Notebook on a nanobody against a CbrC family protein

The target is a CbrC family protein from Pseudomonadota.
Target sequence: MDFPLFTYHPNPLATGAVVASDASCQCCGKARGFICIAGMYCVENIDAICPWCVADGSAADKFNGHFVDDYPLLEAGLDIAIVKEVAERTPGYISWQQEVWQSHCNDACEFHGDAELAELQALQGESLEEFLSEYMLDRDFWQKILSGYQKGGDLAIYKFQCRHCHKVIFTMDCN
Starting nanobody, numbered straight through from its first residue: DVQLQASGGGSVQAGGSLRLSCVASQNISGIRLVGWYRQVPGSQRERVALIMGSLLLYAGSVEGRFTISRDNAKNSIYLQMNNLKPEDSAVYYCRAKGSDDYWGQGTQVTVSS

Predicted structure:
Amino acid sequence: MDFPLFTYHPNPLATGAVVASDASCQCCGKARGFICIAGMYCVENIDAICPWCVADGSAADKFNGHFVDDYPLLEAGLDIAIVKEVAERTPGYISWQQEVWQSHCNDACEFHGDAELAELQALQGESLEEFLSEYMLDRDFWQKILSGYQKGGDLAIYKFQCRHCHKVIFTMDCN
Amino acid sequence: DVQLQASGGGSVQAGGSLRLSCVASQNISGIRLVGWYRQVPGSQRERVALIMGSLLLYAGSVEGRFTISRDNAKNSIYLQMNNLKPEDSAVYYCRAKGSDDYWGQGTQVTVSS
Repeated sequence: MDFPLFTYHPNPLATGAVVASDASCQCCGKARGFICIAGMYCVENIDAICPWCVADGSAADKFNGHFVDDYPLLEAGLDIAIVKEVAERTPGYISWQQEVWQSHCNDACEFHGDAELAELQALQGESLEEFLSEYMLDRDFWQKILSGYQKGGDLAIYKFQCRHCHKVIFTMDCN
Repeated sequence: DVQLQASGGGSVQAGGSLRLSCVASQNISGIRLVGWYRQVPGSQRERVALIMGSLLLYAGSVEGRFTISRDNAKNSIYLQMNNLKPEDSAVYYCRAKGSDDYWGQGTQVTVSS
């Protein structure tokens, strides 16, 4: 009945990873009003799983698959229980080129969807310098990116947040 | 280990054109961040043009006059420079940044008034 809670994707309706739909879940066969729009990494063609079957792990178990690329989290050396929670029990998100789930403080970060323009405009200090260095940008090029930034555009900027120290991490992906 | 070889520099009069080429010793098609920089003696190296995946970015001073491109089949990065001005005179360096950071040796561009 109640909408599932996702530790690592706390507001999947706001991020657009889960949408209202009359479609039947490919895992349980029920039409409960919501579908996760990102497909599964599995052998079958699975692209309509309800958030309940994501949260309880039944879809990942039934199709022997996952919703999130686990390699970045494995590479970060995270506890396998954390990696499995993100990969098998968390709604994924659609990216242009690659999905790189962020980690910090020995845990996976929360995914908060596309960054708001205002948040990007407010970025300053060490956080801004770290981000610019990662992507070969200077402030002039950054201003050009901001002037054309739109959610869902050819350039995506995603917001993650550490669950422990609350550091915000932005990542960039291009079509 | 990737080596970048920059070429195509030279002397031209203002208003002229040059095309810079940067050839990689290995396949760089998987490197998403490539670009051209320039440096005048005594100054910091500045970004001129950048390819980031499908996105092209240019410094304001060259926008509309310079065009960056790449040809993955030839492992090459190009900079077409039109309507050159004396302030465009510099050593131009190509860069490819993946897990490692690769720079070309530079090619001199000199624009006389």
What each sequence change does here, to structure and binding alike, is inferred from how a structure prediction model rates the interface, and nothing has been measured.

Round 1 makes two swaps in the starting design, which serves as the first reference: histidine in place of Arg32 and aspartate in place of Leu57. Arg32, in CDR1, packs against the target's Gln97. Leu57, in CDR2, lies against the target's Phe141 and Ile145. With both swaps in, predicted affinity decreases sharply, and the reference stays as it is. The model no longer settles on a placement for the binder, so there are no new contacts to read. A likely contributor is the aspartate, which brings a negative charge to a spot where leucine met two nonpolar side chains, but the histidine came with it and the two are not separated.

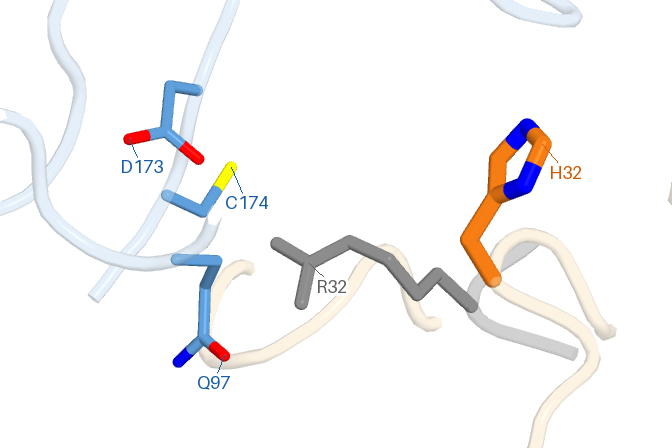
Close-up of histidine in place of Arg32, laid onto the earlier design's pose, with the old side chain in gray, the new one in orange and the target's Gln97, Asp173 and Cys174 in blue. Throughout, dashed lines are the polar contacts of just the one model drawn; the text follows the consensus of the predictions, so the two can differ.

Round 2 is a single swap, isoleucine in place of Val34. This CDR1 residue makes only slight contact with the target's Met136. Predicted affinity increases, and Ile34 joins the reference. The new side chain touches Met136 as lightly as the old one did, so the contacts do not account for the gain.

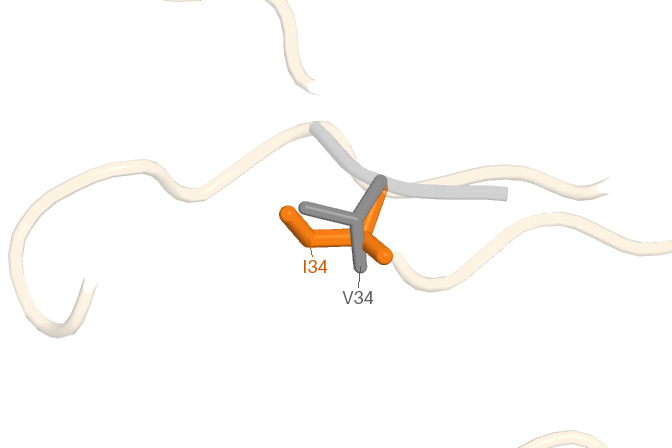
Close-up of isoleucine in place of Val34, where no target residue is close enough to be drawn.

Round 3 pairs two CDR2 swaps, phenylalanine in place of Leu50 and valine in place of Ala59. Leu50 packs on the target's Met136 and Phe141, while Ala59 just grazes Phe141. Predicted affinity decreases by a large margin, and neither swap is kept. The modelled pose is lost, leaving no contacts to compare. Both new residues are nonpolar, like those they replace, so polarity offers no explanation, and the result does not say which swap is responsible.

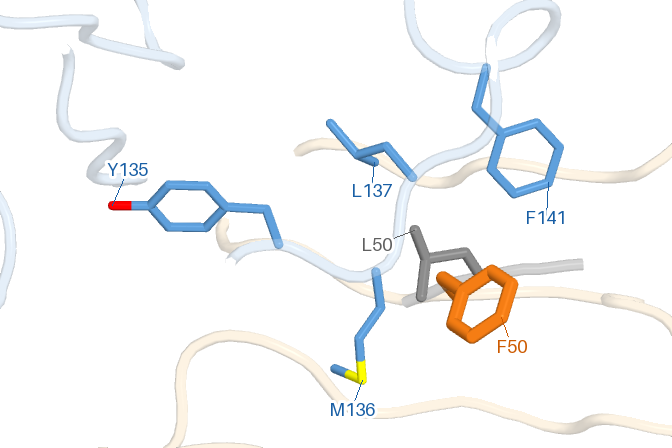
Close-up of phenylalanine in place of Leu50, with the target's Tyr135, Met136, Leu137 and Phe141.

Round 4 puts threonine in place of Leu33 and arginine in place of Tyr58. Leu33, in CDR1, packs on the target's Tyr135 and Met136. Tyr58, in CDR2, has light contact with Phe141 and Lys144. The pair brings a steep drop: predicted affinity decreases far below the reference, which is unchanged. Again no dependable placement emerges. Threonine is smaller and more polar than leucine, and arginine sets a positive charge near the target's positively charged Lys144. Either could plausibly hurt, and the round cannot tell them apart.

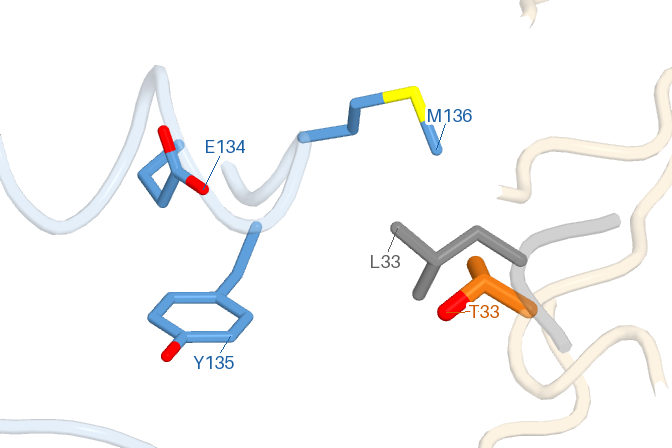
Close-up of threonine in place of Leu33, with the target's Glu134, Tyr135 and Met136.

Round 5 tries valine in place of Leu33 together with valine in place of Ile34, the second returning that position to its starting residue. In the reference, Leu33 packs on the target's Tyr135 and Met136, and Ile34 only skims Met136. Predicted affinity decreases, and both swaps are dropped. Val33 still packs on Met136 but no longer on Tyr135, and Val34 has no lasting contact with the target. Elsewhere, the binder's Arg47 gains a salt bridge with the target's Asp138, Arg32 loses a hydrogen bond to the backbone of Cys174, and Met52 no longer packs on Leu137. The lost packing on Tyr135 is a reasonable suspect, since valine is smaller than leucine.

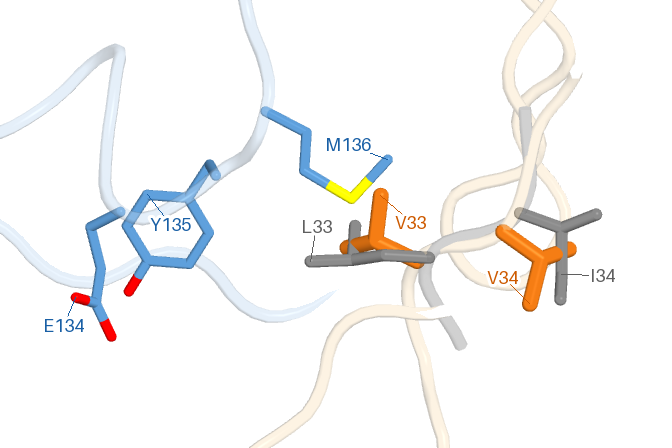
Close-up of valine in place of both Leu33 and Ile34, with the target's Glu134, Tyr135 and Met136.

Round 6 swaps arginine in place of Leu50, the CDR2 residue that packs on the target's Met136 and Phe141. Predicted affinity decreases greatly, and Leu50 stays. The model finds no reliable pose. With only one swap made, the loss can be assigned to it: a charged side chain is probably a poor match for the nonpolar pair that leucine was covering.

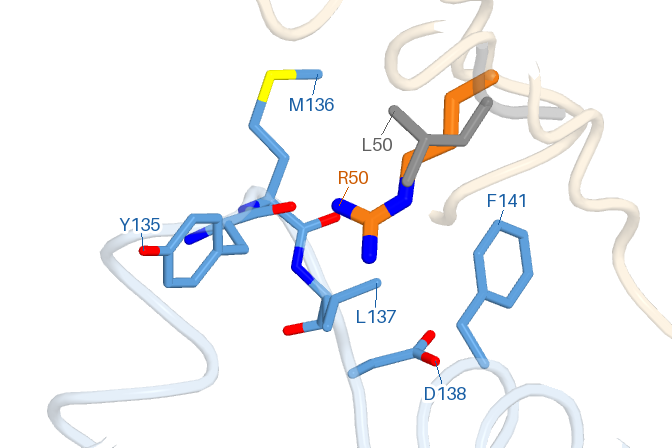
Close-up of arginine in place of Leu50, laid onto the earlier design's pose, with the target's Tyr135, Met136, Leu137, Asp138 and Phe141.

Round 7 places aspartate in place of Gly35, at the end of CDR1, where glycine has slight contact with the target's Met136. Predicted affinity decreases, though less severely than in the round before, and the reference keeps its glycine. The placement is too uncertain to give contacts. Aspartate adds both bulk and a negative charge next to a nonpolar methionine, which may be the cause.

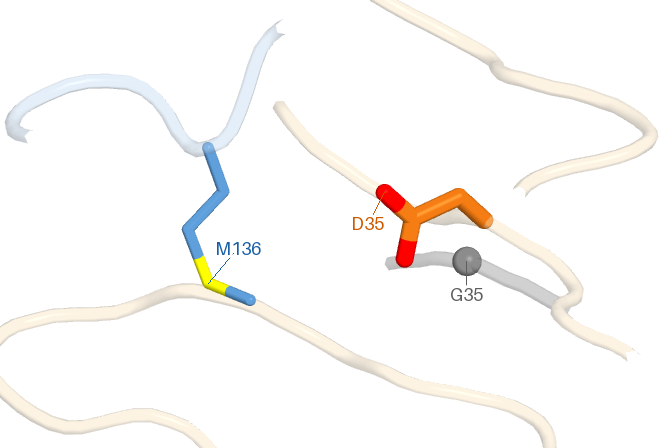
Close-up of aspartate in place of Gly35, with the target's Met136.

Round 8 combines two swaps already seen in other company: valine in place of Leu33 and phenylalanine in place of Leu50. In the reference, Leu33 packs on the target's Tyr135 and Met136, and Leu50 on Met136 and Phe141. Together they work in the model: predicted affinity increases, and the reference now carries Val33, Ile34 and Phe50. Val33 holds both of leucine's contacts, and Phe50 keeps its two while adding Leu137. Around them, Arg32 exchanges its hydrogen bond to the backbone of Cys174 for one to the backbone of Met172, Met52 trades packing on Leu137 for Asp173, Leu55 gains Ile145, and Arg47 stops packing on Met136. The larger nonpolar surface of the phenylalanine ring probably helps, though the credit belongs to the pair.

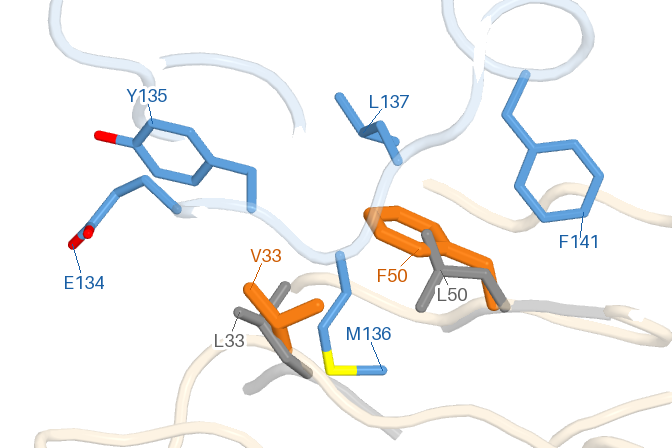
Close-up of phenylalanine in place of Leu50 and valine in place of Leu33, with the target's Glu134, Tyr135, Met136, Leu137 and Phe141.

Round 9 makes alanine in place of Ile34 and valine in place of Ala59. Both positions sit at the fringe of the interface, residue 34 lightly touching the target's Met136 and residue 59 lightly touching Phe141. Predicted affinity increases by a large step, and both swaps enter the reference, which now has Val33, Ala34, Phe50 and Val59. The new side chains touch the target as faintly as the old ones. Arg47 gains a hydrogen bond to the backbone of Leu137, while Arg32 loses both its hydrogen bond to the backbone of Met172 and a salt bridge with Asp173. These exchanges do not explain so large a gain, nor does the round show which swap matters more.

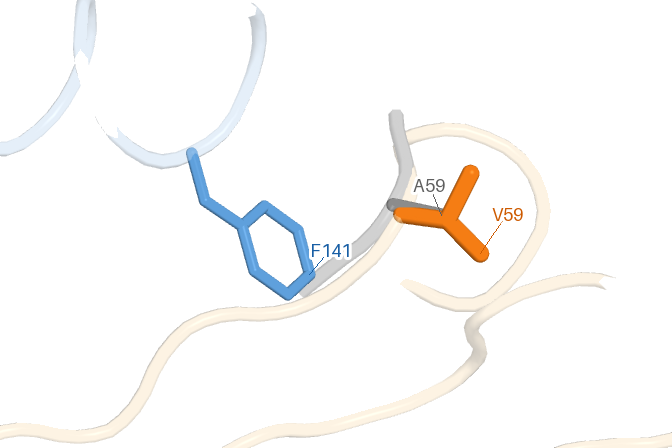
Close-up of valine in place of Ala59, with the target's Phe141.

Round 10 tests methionine in place of Phe50, which packs on the target's Met136, Leu137 and Phe141. Predicted affinity decreases, and the phenylalanine remains. Met50 keeps only the packing on Phe141. Arg47 picks up packing on Leu137, and Leu55 loses its contact with Leu155. Methionine is nonpolar too, so the likely loss is the broad face of the aromatic ring, which covered more of the target.

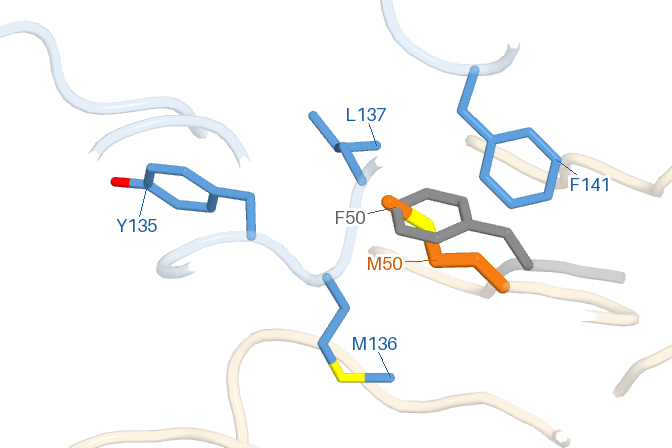
Close-up of methionine in place of Phe50, with the target's Tyr135, Met136, Leu137 and Phe141.

Round 11 changes two neighbours in CDR2, with asparagine in place of Gly53 and threonine in place of Ser54. Gly53 slightly touches the target's Asn175. Ser54 is bonded to that same residue twice, once backbone to backbone and once from its side chain to the backbone. Predicted affinity stays about level, so the reference is left alone. Asn53 packs on Gln97 and Cys174 and makes a side-chain hydrogen bond to the backbone of Cys174. Thr54 keeps both of serine's hydrogen bonds and adds packing on Asn175. The extra contacts bring no predicted benefit, and nothing in them says why.

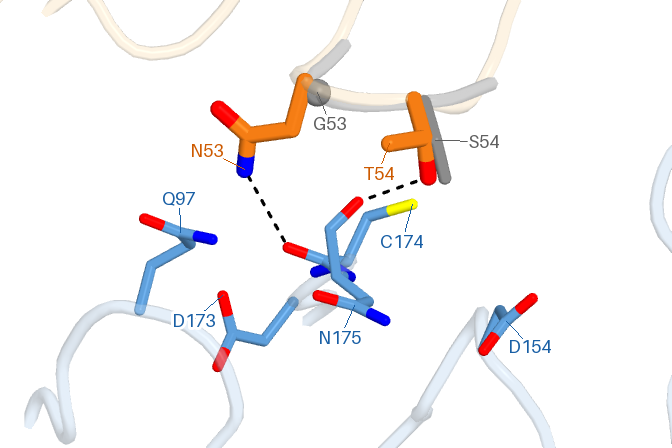
Close-up of threonine in place of Ser54 and asparagine in place of Gly53, with the target's Gln97, Asp154, Asp173, Cys174 and Asn175.

Round 12 swaps tyrosine in place of Arg32 and serine in place of Met52. In the current reference Arg32 only brushes the target's Gln98 and Tyr135, while Met52 packs on Tyr135, Met172 and Asp173. Predicted affinity decreases drastically, and both original residues stay. No trustworthy pose remains. Serine is small and polar and cannot replace the nonpolar surface of methionine, which makes it a fair suspect, but the tyrosine may share the blame.

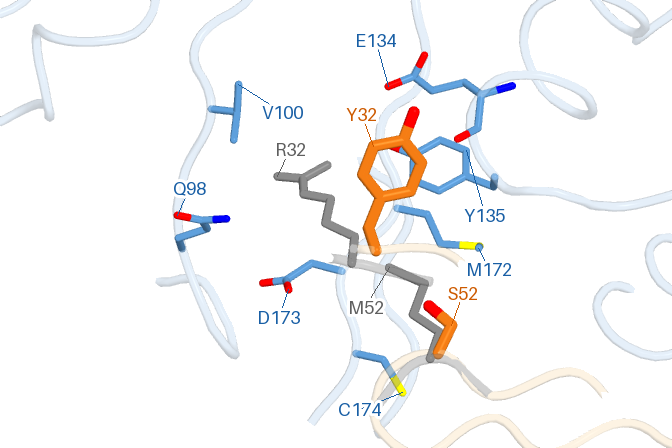
Close-up of tyrosine in place of Arg32 and serine in place of Met52, laid onto the earlier design's pose, with the target's Gln98, Val100, Glu134, Tyr135, Met172, Asp173 and Cys174.

Round 13 is tryptophan in place of Lys97, a CDR3 residue that packs on the target's Glu134 and Met136. This single swap is costly: predicted affinity decreases severely, and Lys97 is retained. The modelled placement falls apart. Tryptophan is bulkier and gives up a positive charge close to the negatively charged Glu134, and either change could be behind the loss.

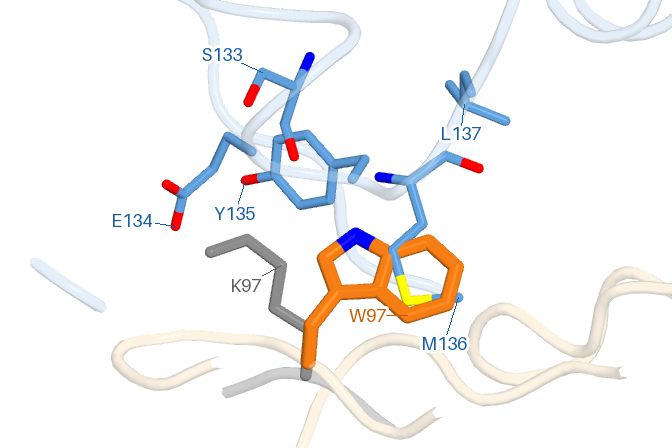
Close-up of tryptophan in place of Lys97, laid onto the earlier design's pose, with the target's Ser133, Glu134, Tyr135, Met136 and Leu137.

Round 14 brings in two aromatic residues, tryptophan in place of Ser54 and phenylalanine in place of Arg95. Ser54 holds its two hydrogen bonds to the target's Asn175, and Arg95, in CDR3, packs on Met136. Predicted affinity decreases, and neither swap is adopted. Trp54 keeps the backbone-to-backbone bond and packs on Asn175, but the side-chain hydrogen bond is gone. Phe95 packs on Met136 as arginine did. The binder's Trp103 gains contact with Met136, Arg47 loses its hydrogen bond to the backbone of Leu137, and Phe50 no longer packs on Met136. The lost hydrogen bonds may explain part of the drop, with the two swaps left unseparated.

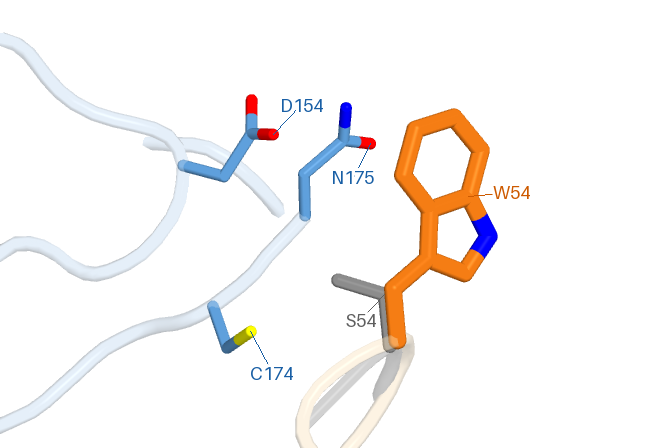
Close-up of tryptophan in place of Ser54, with the target's Asp154, Cys174 and Asn175.

Round 15 makes aspartate in place of Gly53 and phenylalanine in place of Leu57. Gly53 has faint contact with the target's Asn175, and Leu57 packs on Phe141, Lys144 and Ile145. Predicted affinity decreases heavily, and the reference does not change. The model offers no firm pose. Asparagine at position 53 was tolerated in round 11, so the negative charge of aspartate is one suspect, but the phenylalanine could also be at fault.

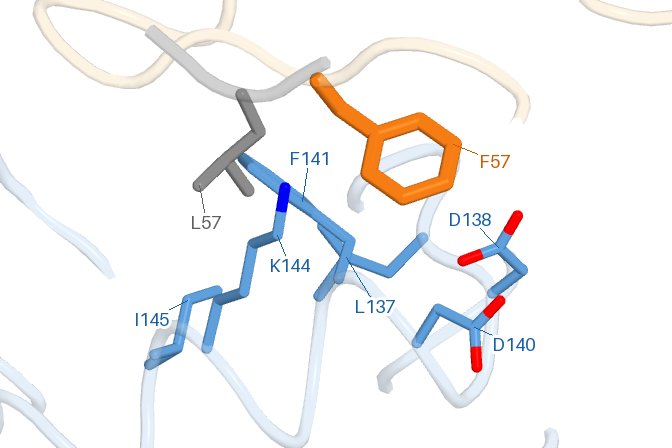
Close-up of phenylalanine in place of Leu57, with the target's Leu137, Asp138, Asp140, Phe141, Lys144 and Ile145.

Round 16 tests phenylalanine in place of Leu57 by itself, against the same three target residues, Phe141, Lys144 and Ile145. Predicted affinity decreases, less steeply than in round 15, and Leu57 stays. Phe57 packs on all three just as leucine did, but the salt bridge between the binder's Glu63 and the target's Lys144 disappears. The bulkier ring may disturb that pairing. Since this swap alone costs less than the earlier pair, aspartate at position 53 probably added to the damage there.

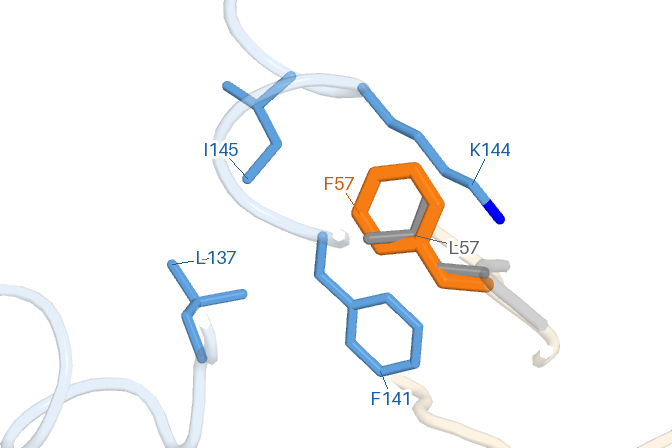
Close-up of phenylalanine in place of Leu57, with the target's Leu137, Phe141, Lys144 and Ile145.

Round 17 puts leucine in place of Phe50 and alanine in place of Val59, returning both positions to their starting residues. Phe50 packs on the target's Met136, Leu137 and Phe141, and Val59 lightly touches Phe141. Predicted affinity decreases, and both swaps are rejected. Leu50 still packs on the same three residues, and Ala59 touches Phe141 as lightly as valine did. Arg47 gains packing on Leu137, and Met52 trades Asp173 for Cys174. Less nonpolar surface from two smaller side chains is a possible reason, though the contacts alone show little loss.

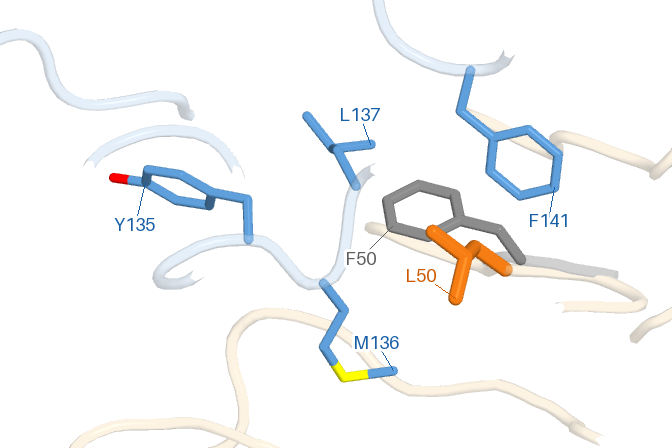
Close-up of leucine in place of Phe50, with the target's Tyr135, Met136, Leu137 and Phe141.

The best design overall is therefore the reference set in round 9. It differs from the start by Val33, Ala34, Phe50 and Val59, and its predicted affinity is far higher.
Final nanobody: DVQLQASGGGSVQAGGSLRLSCVASQNISGIRVAGWYRQVPGSQRERVAFIMGSLLLYVGSVEGRFTISRDNAKNSIYLQMNNLKPEDSAVYYCRAKGSDDYWGQGTQVTVSS

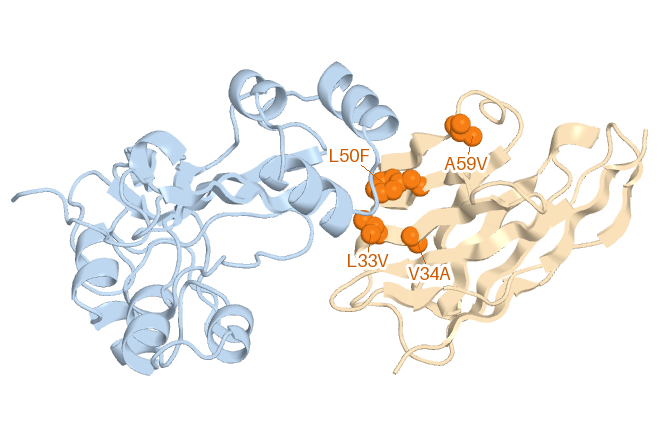
The whole final complex, with the target in pale blue, the binder in pale orange and the side chains that differ from the start as orange spheres.

Taken together, the predictions favor a binder that covers the target's nonpolar patch of Tyr135, Met136, Leu137, Phe141 and Ile145 and meets the charges around it. Position 50 is central. It favors phenylalanine in the final setting, with methionine weaker and arginine very poor in the setting where it was tried. Phenylalanine also failed there beside Leu33 and Val59, so its partners matter. Position 33 favors a nonpolar side chain, with valine doing well beside Phe50. Position 57 favors leucine over phenylalanine, and Met52 supplies nonpolar contact that serine probably cannot.

At the edges, Ala34 and Val59 go with the largest gain, for reasons the contacts do not show. Gly35 is better left without a charge. Ser54 holds Asn175 by hydrogen bonds, which threonine can also do, while Gly53 accepts asparagine but probably not aspartate. Lys97, near Glu134, should stay as it is rather than become tryptophan. Arg47, paired with Asp138, and Glu63, paired with Lys144, were never changed, but their contacts suggest keeping them. What to avoid, on these predictions, is a charge set against the nonpolar patch, or a bulky ring added without regard to its neighbours.